Side-chain recognition between a nanobody and a HicA family toxin

The target is a HicA family toxin from a type II toxin-antitoxin system of Bacillota, possibly a single domain of it: MPHYEKLYRKMKNNPKDVRFEDLEKLMTRVGGFETLPGKGDHVVFVHPDTGVQITVDTRGKRKPLKRYIVNDCLKLFDELNPDFGKEE

The starting binder is a nanobody (VHH): QLQLVESGGGLVQAGGSLRLSCTASGSNYNMGWFRQGPGKEREFVASISADGDDIYYVDSVKGRFTISRDNAKNTLYLQMNSLKSEDTAVYYCAAAEASLVSRYDHWGKGTRVTVSS

Backbone model:
Amino acid sequence: MPHYEKLYRKMKNNPKDVRFEDLEKLMTRVGGFETLPGKGDHVVFVHPDTGVQITVDTRGKRKPLKRYIVNDCLKLFDELNPDFGKEE
Amino acid sequence: QLQLVESGGGLVQAGGSLRLSCTASGSNYNMGWFRQGPGKEREFVASISADGDDIYYVDSVKGRFTISRDNAKNTLYLQMNSLKSEDTAVYYCAAAEASLVSRYDHWGKGTRVTVSS
């Protein structure tokens, strides 16, 4: 988990410099989300047990994500994983 | 308060078809189907946006199930074809206010689907 904790902290501290690949790793490998394809460059994160979904404009995956997208995803991540980063 | 009522569940042979319906007491909701098999956690199956334009399926049902809605009747449908024993579950209709983040806060009581071999 230290790798994902570093990734999480980097995103929290600098949300304007986050690519989709890194967000997807955190949301799916730790966050409990699955991905579904959306229209165009959009991807849907779905949390199967709670039914929570968020649609993300990936911006073709080559550009950093918009800051509000990163912040909204991290807010959902925090709500669903309140103990993340407290393990030691 | 939004009410959701599922119908159309039953016993069907493997390879068969079944159509589920869900009548809603209101409109302007993103809607979805979830299911819970025996001894399993509830899982997402499919969703459709309030306007009907955005449709999503999990891979395990893609090509076999079709979600649709009739907004004049406030009714959500799930056409299930090529049914398999692993599709046996209680199927739940769910609704979320139409927004960027969909929180499925409204749930029906479920309708049971049993697929026999």

Residues are numbered sequentially along each chain, not by an antibody scheme. All structures and outcomes described here are computed predictions, plausible but untested by experiment.

The site combines the target's strands, around L36, V44, V46 and G51 to T55, with a neighbouring helical surface bearing L76 and E79. At the start, binder F44 and Y56 cover the nonpolar face of the strands, and binder S102 pairs backbone to backbone with target Q53. Binder V101 and R103 reach toward the helical surface. Each trial alters the incumbent, the best design so far, and is judged against it.

1. V101→I and S102→I together are predicted to destabilize the complex, so the starting design remains the incumbent. There, V101 sits between target I54 and L76, while S102 hydrogen bonds to the backbone of target Q53. Both substitutions add bulk and might crowd this stretch, but the variant has no reliable modelled position, and neither can be blamed individually.

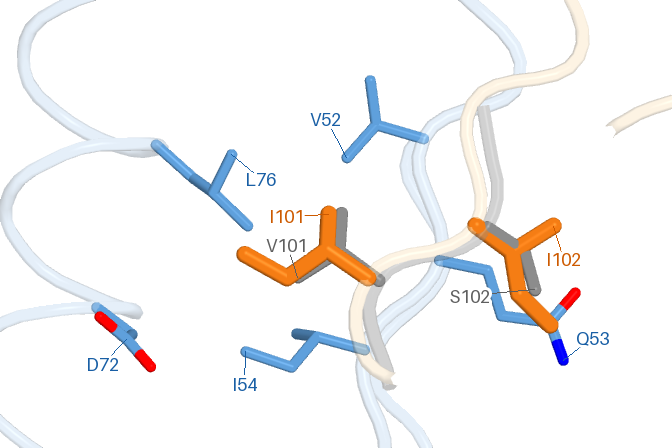
V101→I and S102→I near target Q53, I54 and L76, with old side chains gray, new ones orange and target residues blue. In every panel, a dashed line is a polar contact in that particular model; the text counts only contacts that most of the models share.

2. S47→G gives a predicted loss and is set aside. The serine only grazes target Q53, and the glycine variant cannot be placed with confidence. So faint a contact explains little, although removing the hydroxyl or loosening the binder's backbone could matter.

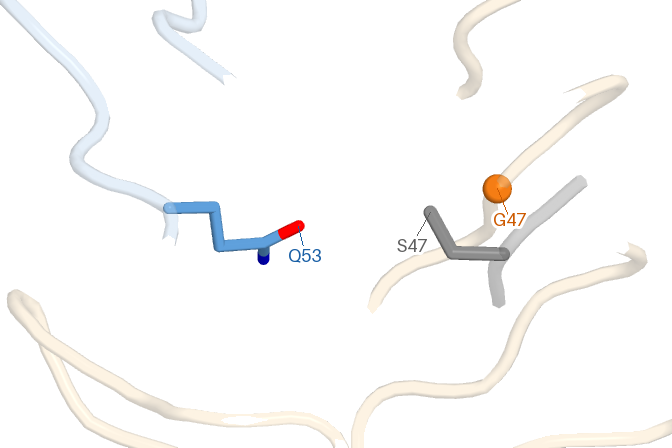
S47→G beside target Q53.

3. With Y56→I, predicted affinity falls, and the tyrosine stays. Its ring lies across target L36, P37, G38 and V44, whereas the variant has no dependable binding geometry. A short, branched side chain probably cannot replace the broad face and reach of tyrosine.

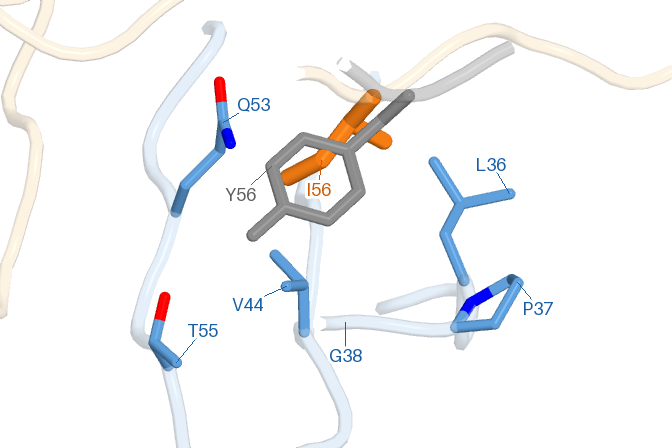
Y56→I near target L36, P37, G38 and V44.

4. D54→L is predicted to stabilize the complex greatly, and this variant becomes the incumbent. The aspartate rests against target K39; the leucine instead meets target L36 and V44, where a hydrocarbon side chain can shield nonpolar surface from water. The whole binder also shifts. Its D51 gains a salt bridge to target K39, its F44 reaches target G51, and its F34 moves from target G51 to T50. Binder E41 leaves the like-charged target D49, while binder R42 loses its hydrogen bond to that residue's backbone. The benefit may come from this rearrangement as well as from the leucine's own contacts.

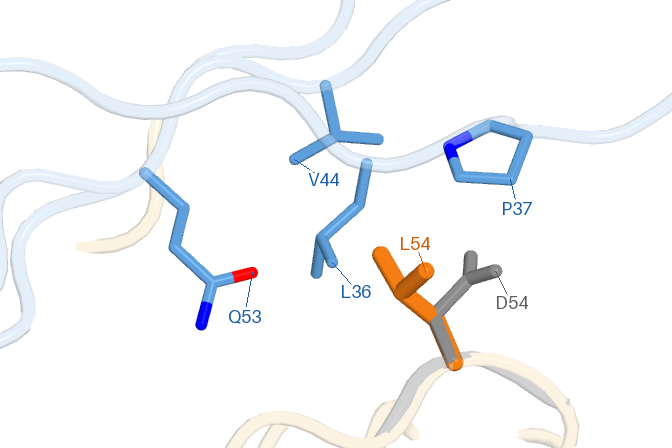
D54→L near target L36, P37 and V44, with the old binder laid onto the new pose.

5. L54→S is expected to reduce affinity, so leucine is retained. Serine merely brushes target L36 and P37, in place of leucine's closer fit against target L36 and V44. A small polar group appears to cover this nonpolar patch less well.

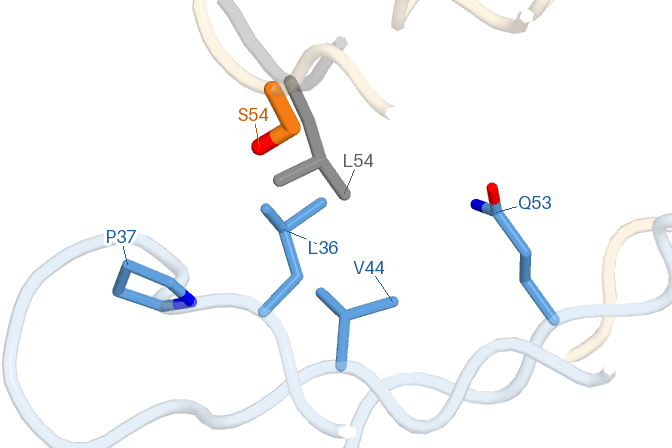
L54→S near target L36, P37 and V44.

6. Combining L54→V with Y104→S brings a large predicted loss, and neither is kept. In the incumbent, L54 contacts target L36 and V44, and Y104 lies over target G51, whose lack of a side chain lets a ring approach the backbone. No convincing complex emerges for the variant. Both substitutions remove nonpolar surface, but their effects cannot be separated.

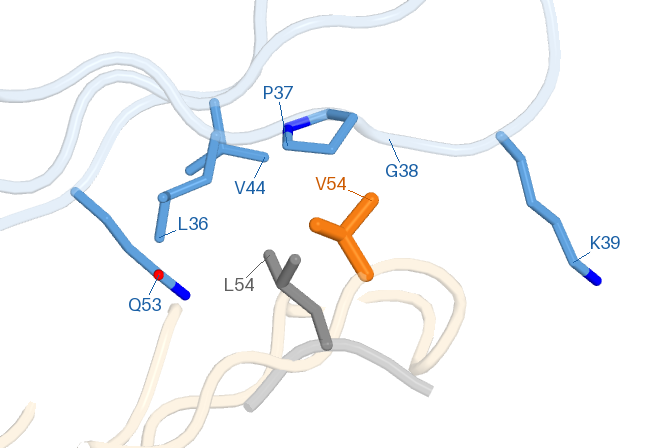
L54→V near target L36, K39 and V44.

7. V101→F is predicted to be severely damaging, leaving the incumbent unchanged. Valine touches both target I54 and L76, while phenylalanine keeps only L76. The rigid ring is probably too large to settle between strand and helix.

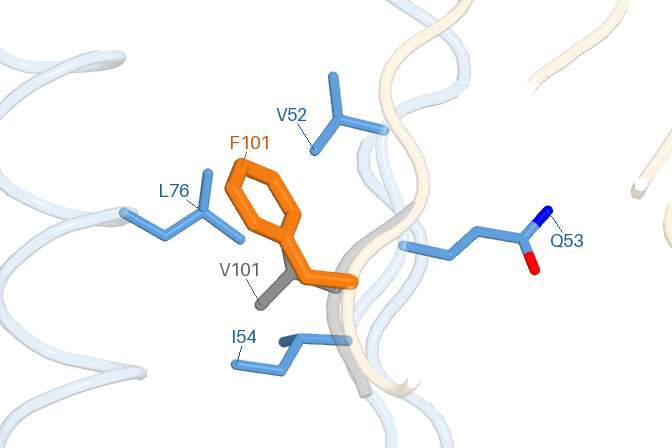
V101→F near target I54 and L76.

8. With L54→I and L100→Y, predicted affinity rises, and both pass into the new incumbent. Binder L100 contacts target T55 and Y68 and shares a backbone hydrogen bond with T55. Tyrosine preserves that bond and lies against target I54, Y68, I69 and D72, also hydrogen bonding to D72. A ring tipped with a hydroxyl suits a nonpolar surface edged by a carboxylate. At binder position 54, isoleucine only skims target L36, P37, G38 and V44, a looser contact than leucine makes. This suggests that the tyrosine supplies the gain, although no variant isolates it.

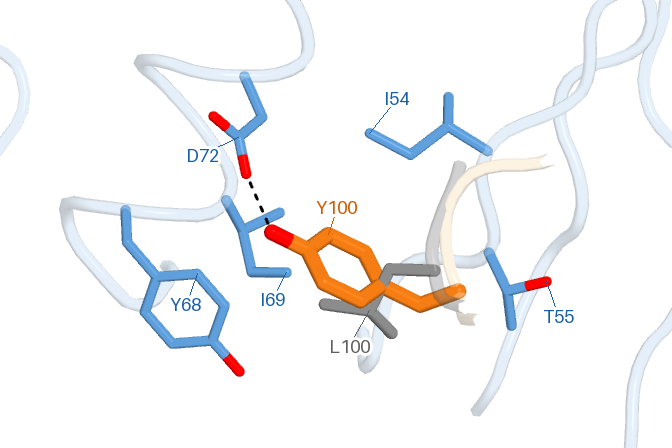
L100→Y among target I54, T55, Y68, I69 and D72.

9. R103→V is predicted to be tolerated, with no clear gain, so arginine remains. A salt bridge to target E79 gives way to a nonpolar contact with target V52. The two may be of similar worth, since charged groups must shed favorable contacts with water in order to pair.

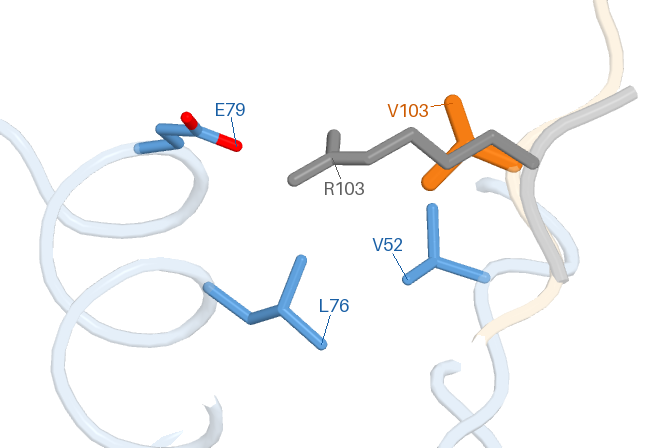
R103→V near target V52, L76 and E79.

10. V101→L leaves predicted affinity about the same and is not adopted. In this incumbent, valine contacts target I54; leucine contacts target L76 instead. One aliphatic contact seems simply to replace another.

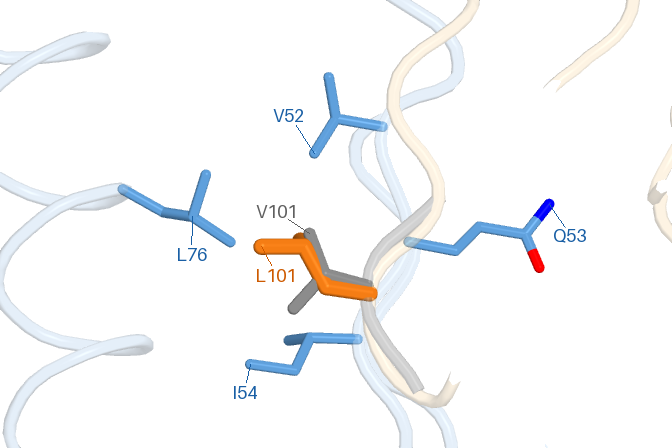
V101→L near target I54 and L76.

11. Y56→M is expected to reduce affinity sharply, and the incumbent stands. Binder Y56 now lies against target E34, L36, V46 and P48 and hydrogen bonds to E34. Methionine keeps the nonpolar partners but loses E34 altogether. Added contacts from binder Y100 to target T55 and from binder V101 to target L76 do not compensate. Hydrophobicity alone appears insufficient here, and the missing feature could be the hydroxyl, the flat ring or both.

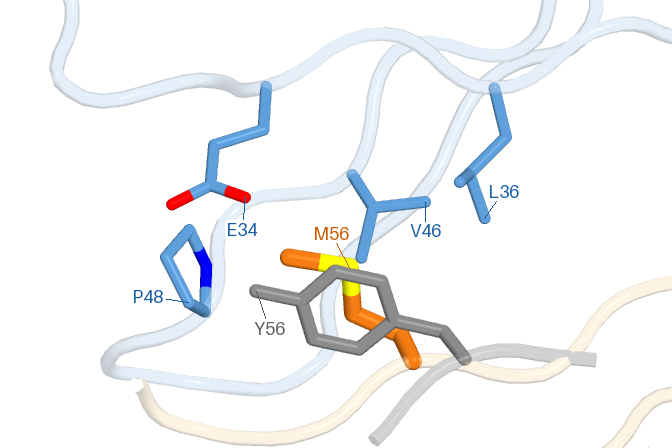
Y56→M among target E34, L36, V46 and P48.

12. Y56→Q produces a large predicted loss and is dropped. The variant finds no trustworthy position on the target, so its contacts are unknown. Glutamine can form hydrogen bonds, but it presumably lacks the rigid nonpolar surface with which tyrosine covers target L36, V46 and P48 while reaching E34.

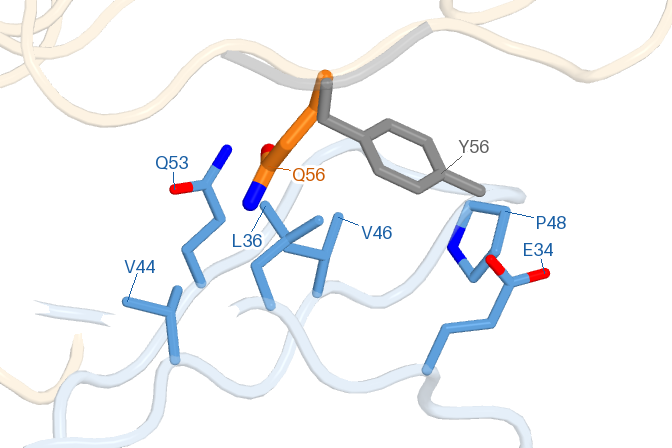
Y56→Q near target E34, L36, V46 and P48, with the variant laid onto the earlier design's pose.

13. V101→I is predicted to be roughly neutral, and valine stays. Isoleucine retains the contact with target I54 and adds one with target D72, to no evident benefit. This tolerance casts suspicion on S102→I, or on the combination, in trial 1, though the surrounding design has since changed.

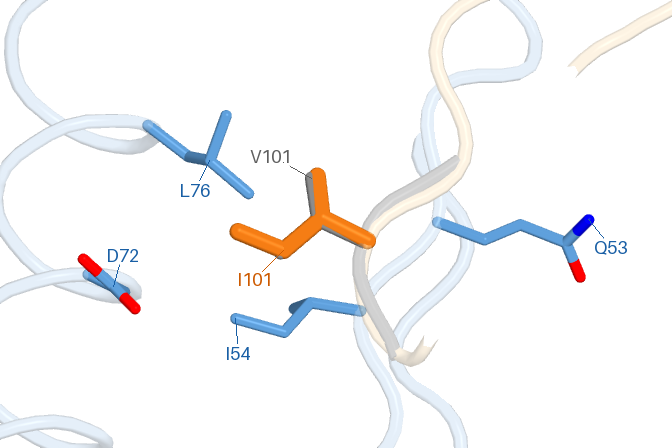
V101→I near target I54, D72 and L76.

14. D53→W brings neither a predicted gain nor a loss, so the incumbent keeps aspartate. Tryptophan still leans on target K39 but forfeits the salt bridge to it, while binder V101 picks up target L76. Nonpolar contact may offset the lost charge pair.

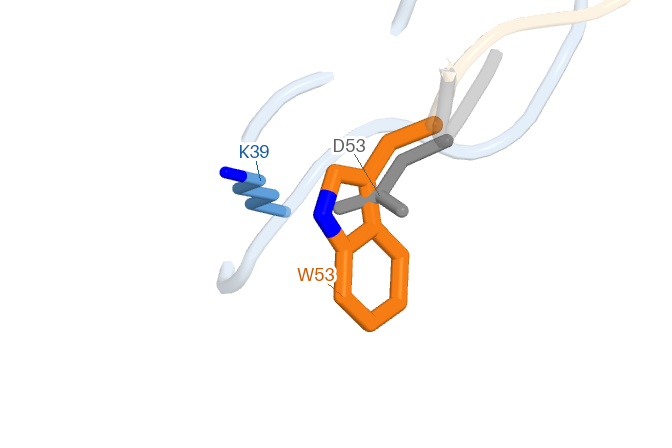
D53→W beside target K39.

15. Y56→N together with Y104→D is predicted to destabilize the complex severely, and both are discarded. The binder gives up the ring spanning target E34, L36, V46 and P48, as well as the ring over target G51, and its placement becomes uncertain. Short polar side chains probably cover these surfaces poorly, but the share due to each substitution is unknown.

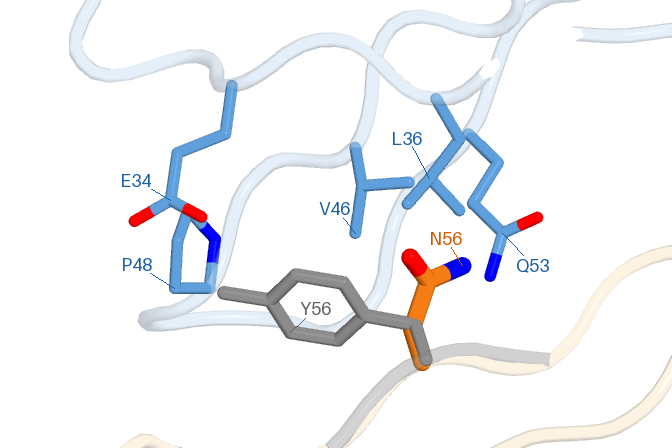
Y56→N near target E34, L36, V46 and P48, with the variant laid onto the earlier design's pose.

16. With S47→L and Y56→F, predicted affinity falls steeply, and neither is carried forward. The incumbent's S47 hydrogen bonds to target Q53, whereas leucine can only rest against it. Phenylalanine keeps tyrosine's contacts with target E34, L36, V46 and P48 but loses the hydrogen bond to E34. Elsewhere, binder S102 gains contact with target Q53, and binder Y100 parts from target I69. Either missing hydroxyl could contribute to the loss.

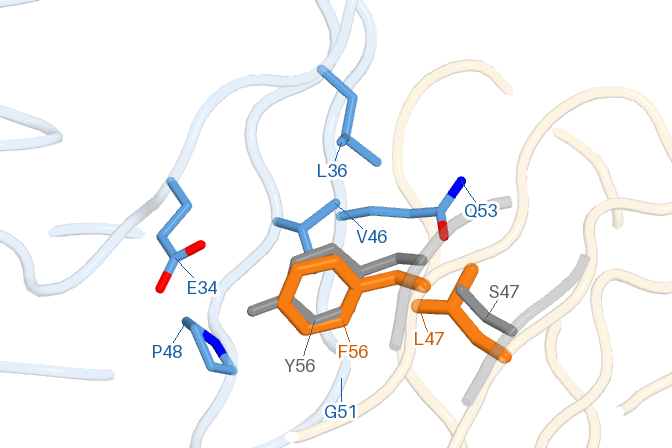
S47→L and Y56→F near target E34, L36, V46, P48 and Q53.

17. S47→L alone is predicted to be highly damaging, so serine is retained. Its hydrogen bond to target Q53 is exchanged for glancing contacts with target V46 and Q53. Binder F44 loses target T50 and binder Y100 loses target I69, although binder V101 and S102 gain contact with target L76 and Q53, respectively. Leucine thus seems to disturb the wider fit as well as removing a polar bond. Because it causes a large loss by itself, the effect of Y56→F in trial 16 remains unresolved.

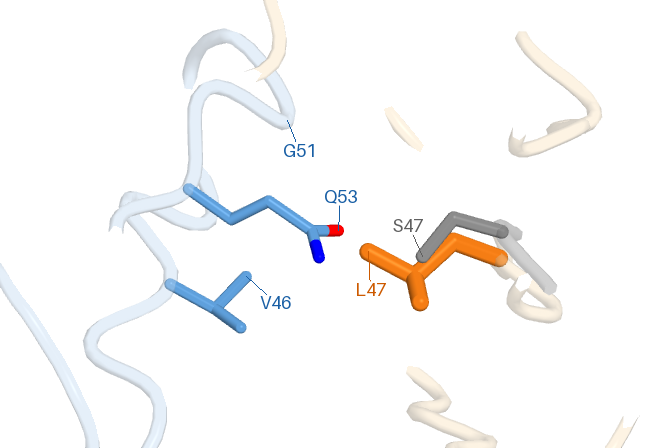
S47→L near target V46, G51 and Q53.

18. S102→V is expected to enhance affinity, and the variant becomes the incumbent. Valine preserves the backbone hydrogen bond with target Q53 and also nestles against that residue. Its branched side chain favors an extended backbone, which may support the strand pairing. Isoleucine shares that preference, so the loss in trial 1 may reflect its extra bulk, the accompanying substitution or the earlier binding position.

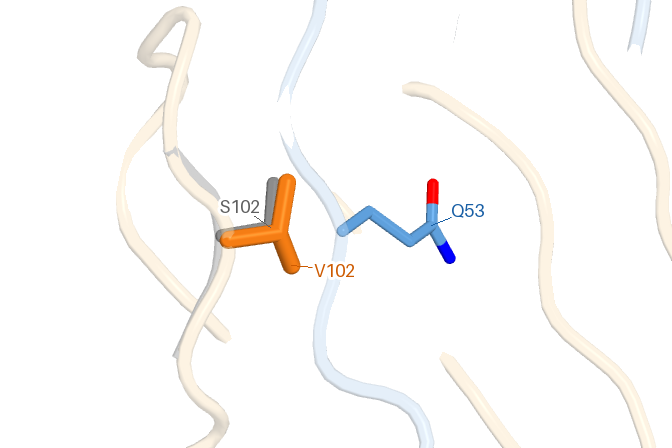
S102→V beside target Q53.

The best design of the series is that of trial 18. It differs from the start by D54→I, L100→Y and S102→V, with a large predicted gain overall and a confidently modelled interface.

Its sequence is: QLQLVESGGGLVQAGGSLRLSCTASGSNYNMGWFRQGPGKEREFVASISADGDIIYYVDSVKGRFTISRDNAKNTLYLQMNSLKSEDTAVYYCAAAEASYVVRYDHWGKGTRVTVSS

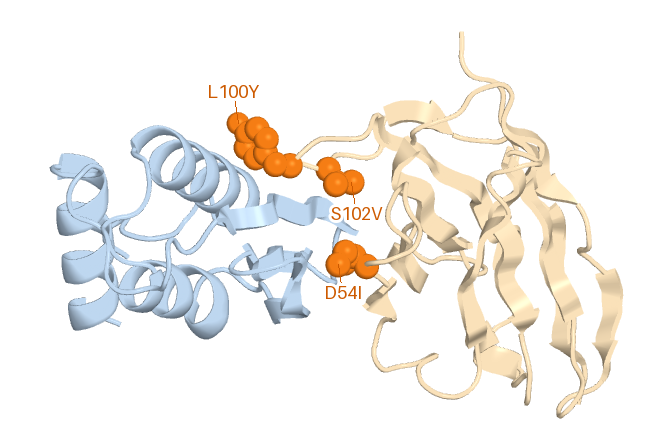
The whole final complex, with the target pale blue, the binder pale orange and the side chains from D54→I, L100→Y and S102→V as orange spheres.

The predictions favor a binder that runs along the target's Q53 to T55 strand, making backbone hydrogen bonds from binder positions 100 and 102. The preferred design has tyrosine at 100, reaching target Y68, I69 and D72, and a compact valine at 102. Between them, position 101 accepts valine, leucine or isoleucine, but phenylalanine is best avoided.

On the face of the strands, the predictions favor binder Y56, which combines nonpolar coverage with a hydrogen bond to target E34, and the small binder S47, which hydrogen bonds to target Q53. Nonaromatic residues at 56 and glycine or leucine at 47 are disfavored. Binder position 54 does better with a sizeable aliphatic side chain than with aspartate or serine. Binder Y104 is prudent to keep, though it is never tested alone. The salt bridges from binder positions 53 and 103 appear more negotiable, as each can be traded for a nonpolar contact with little change in predicted affinity.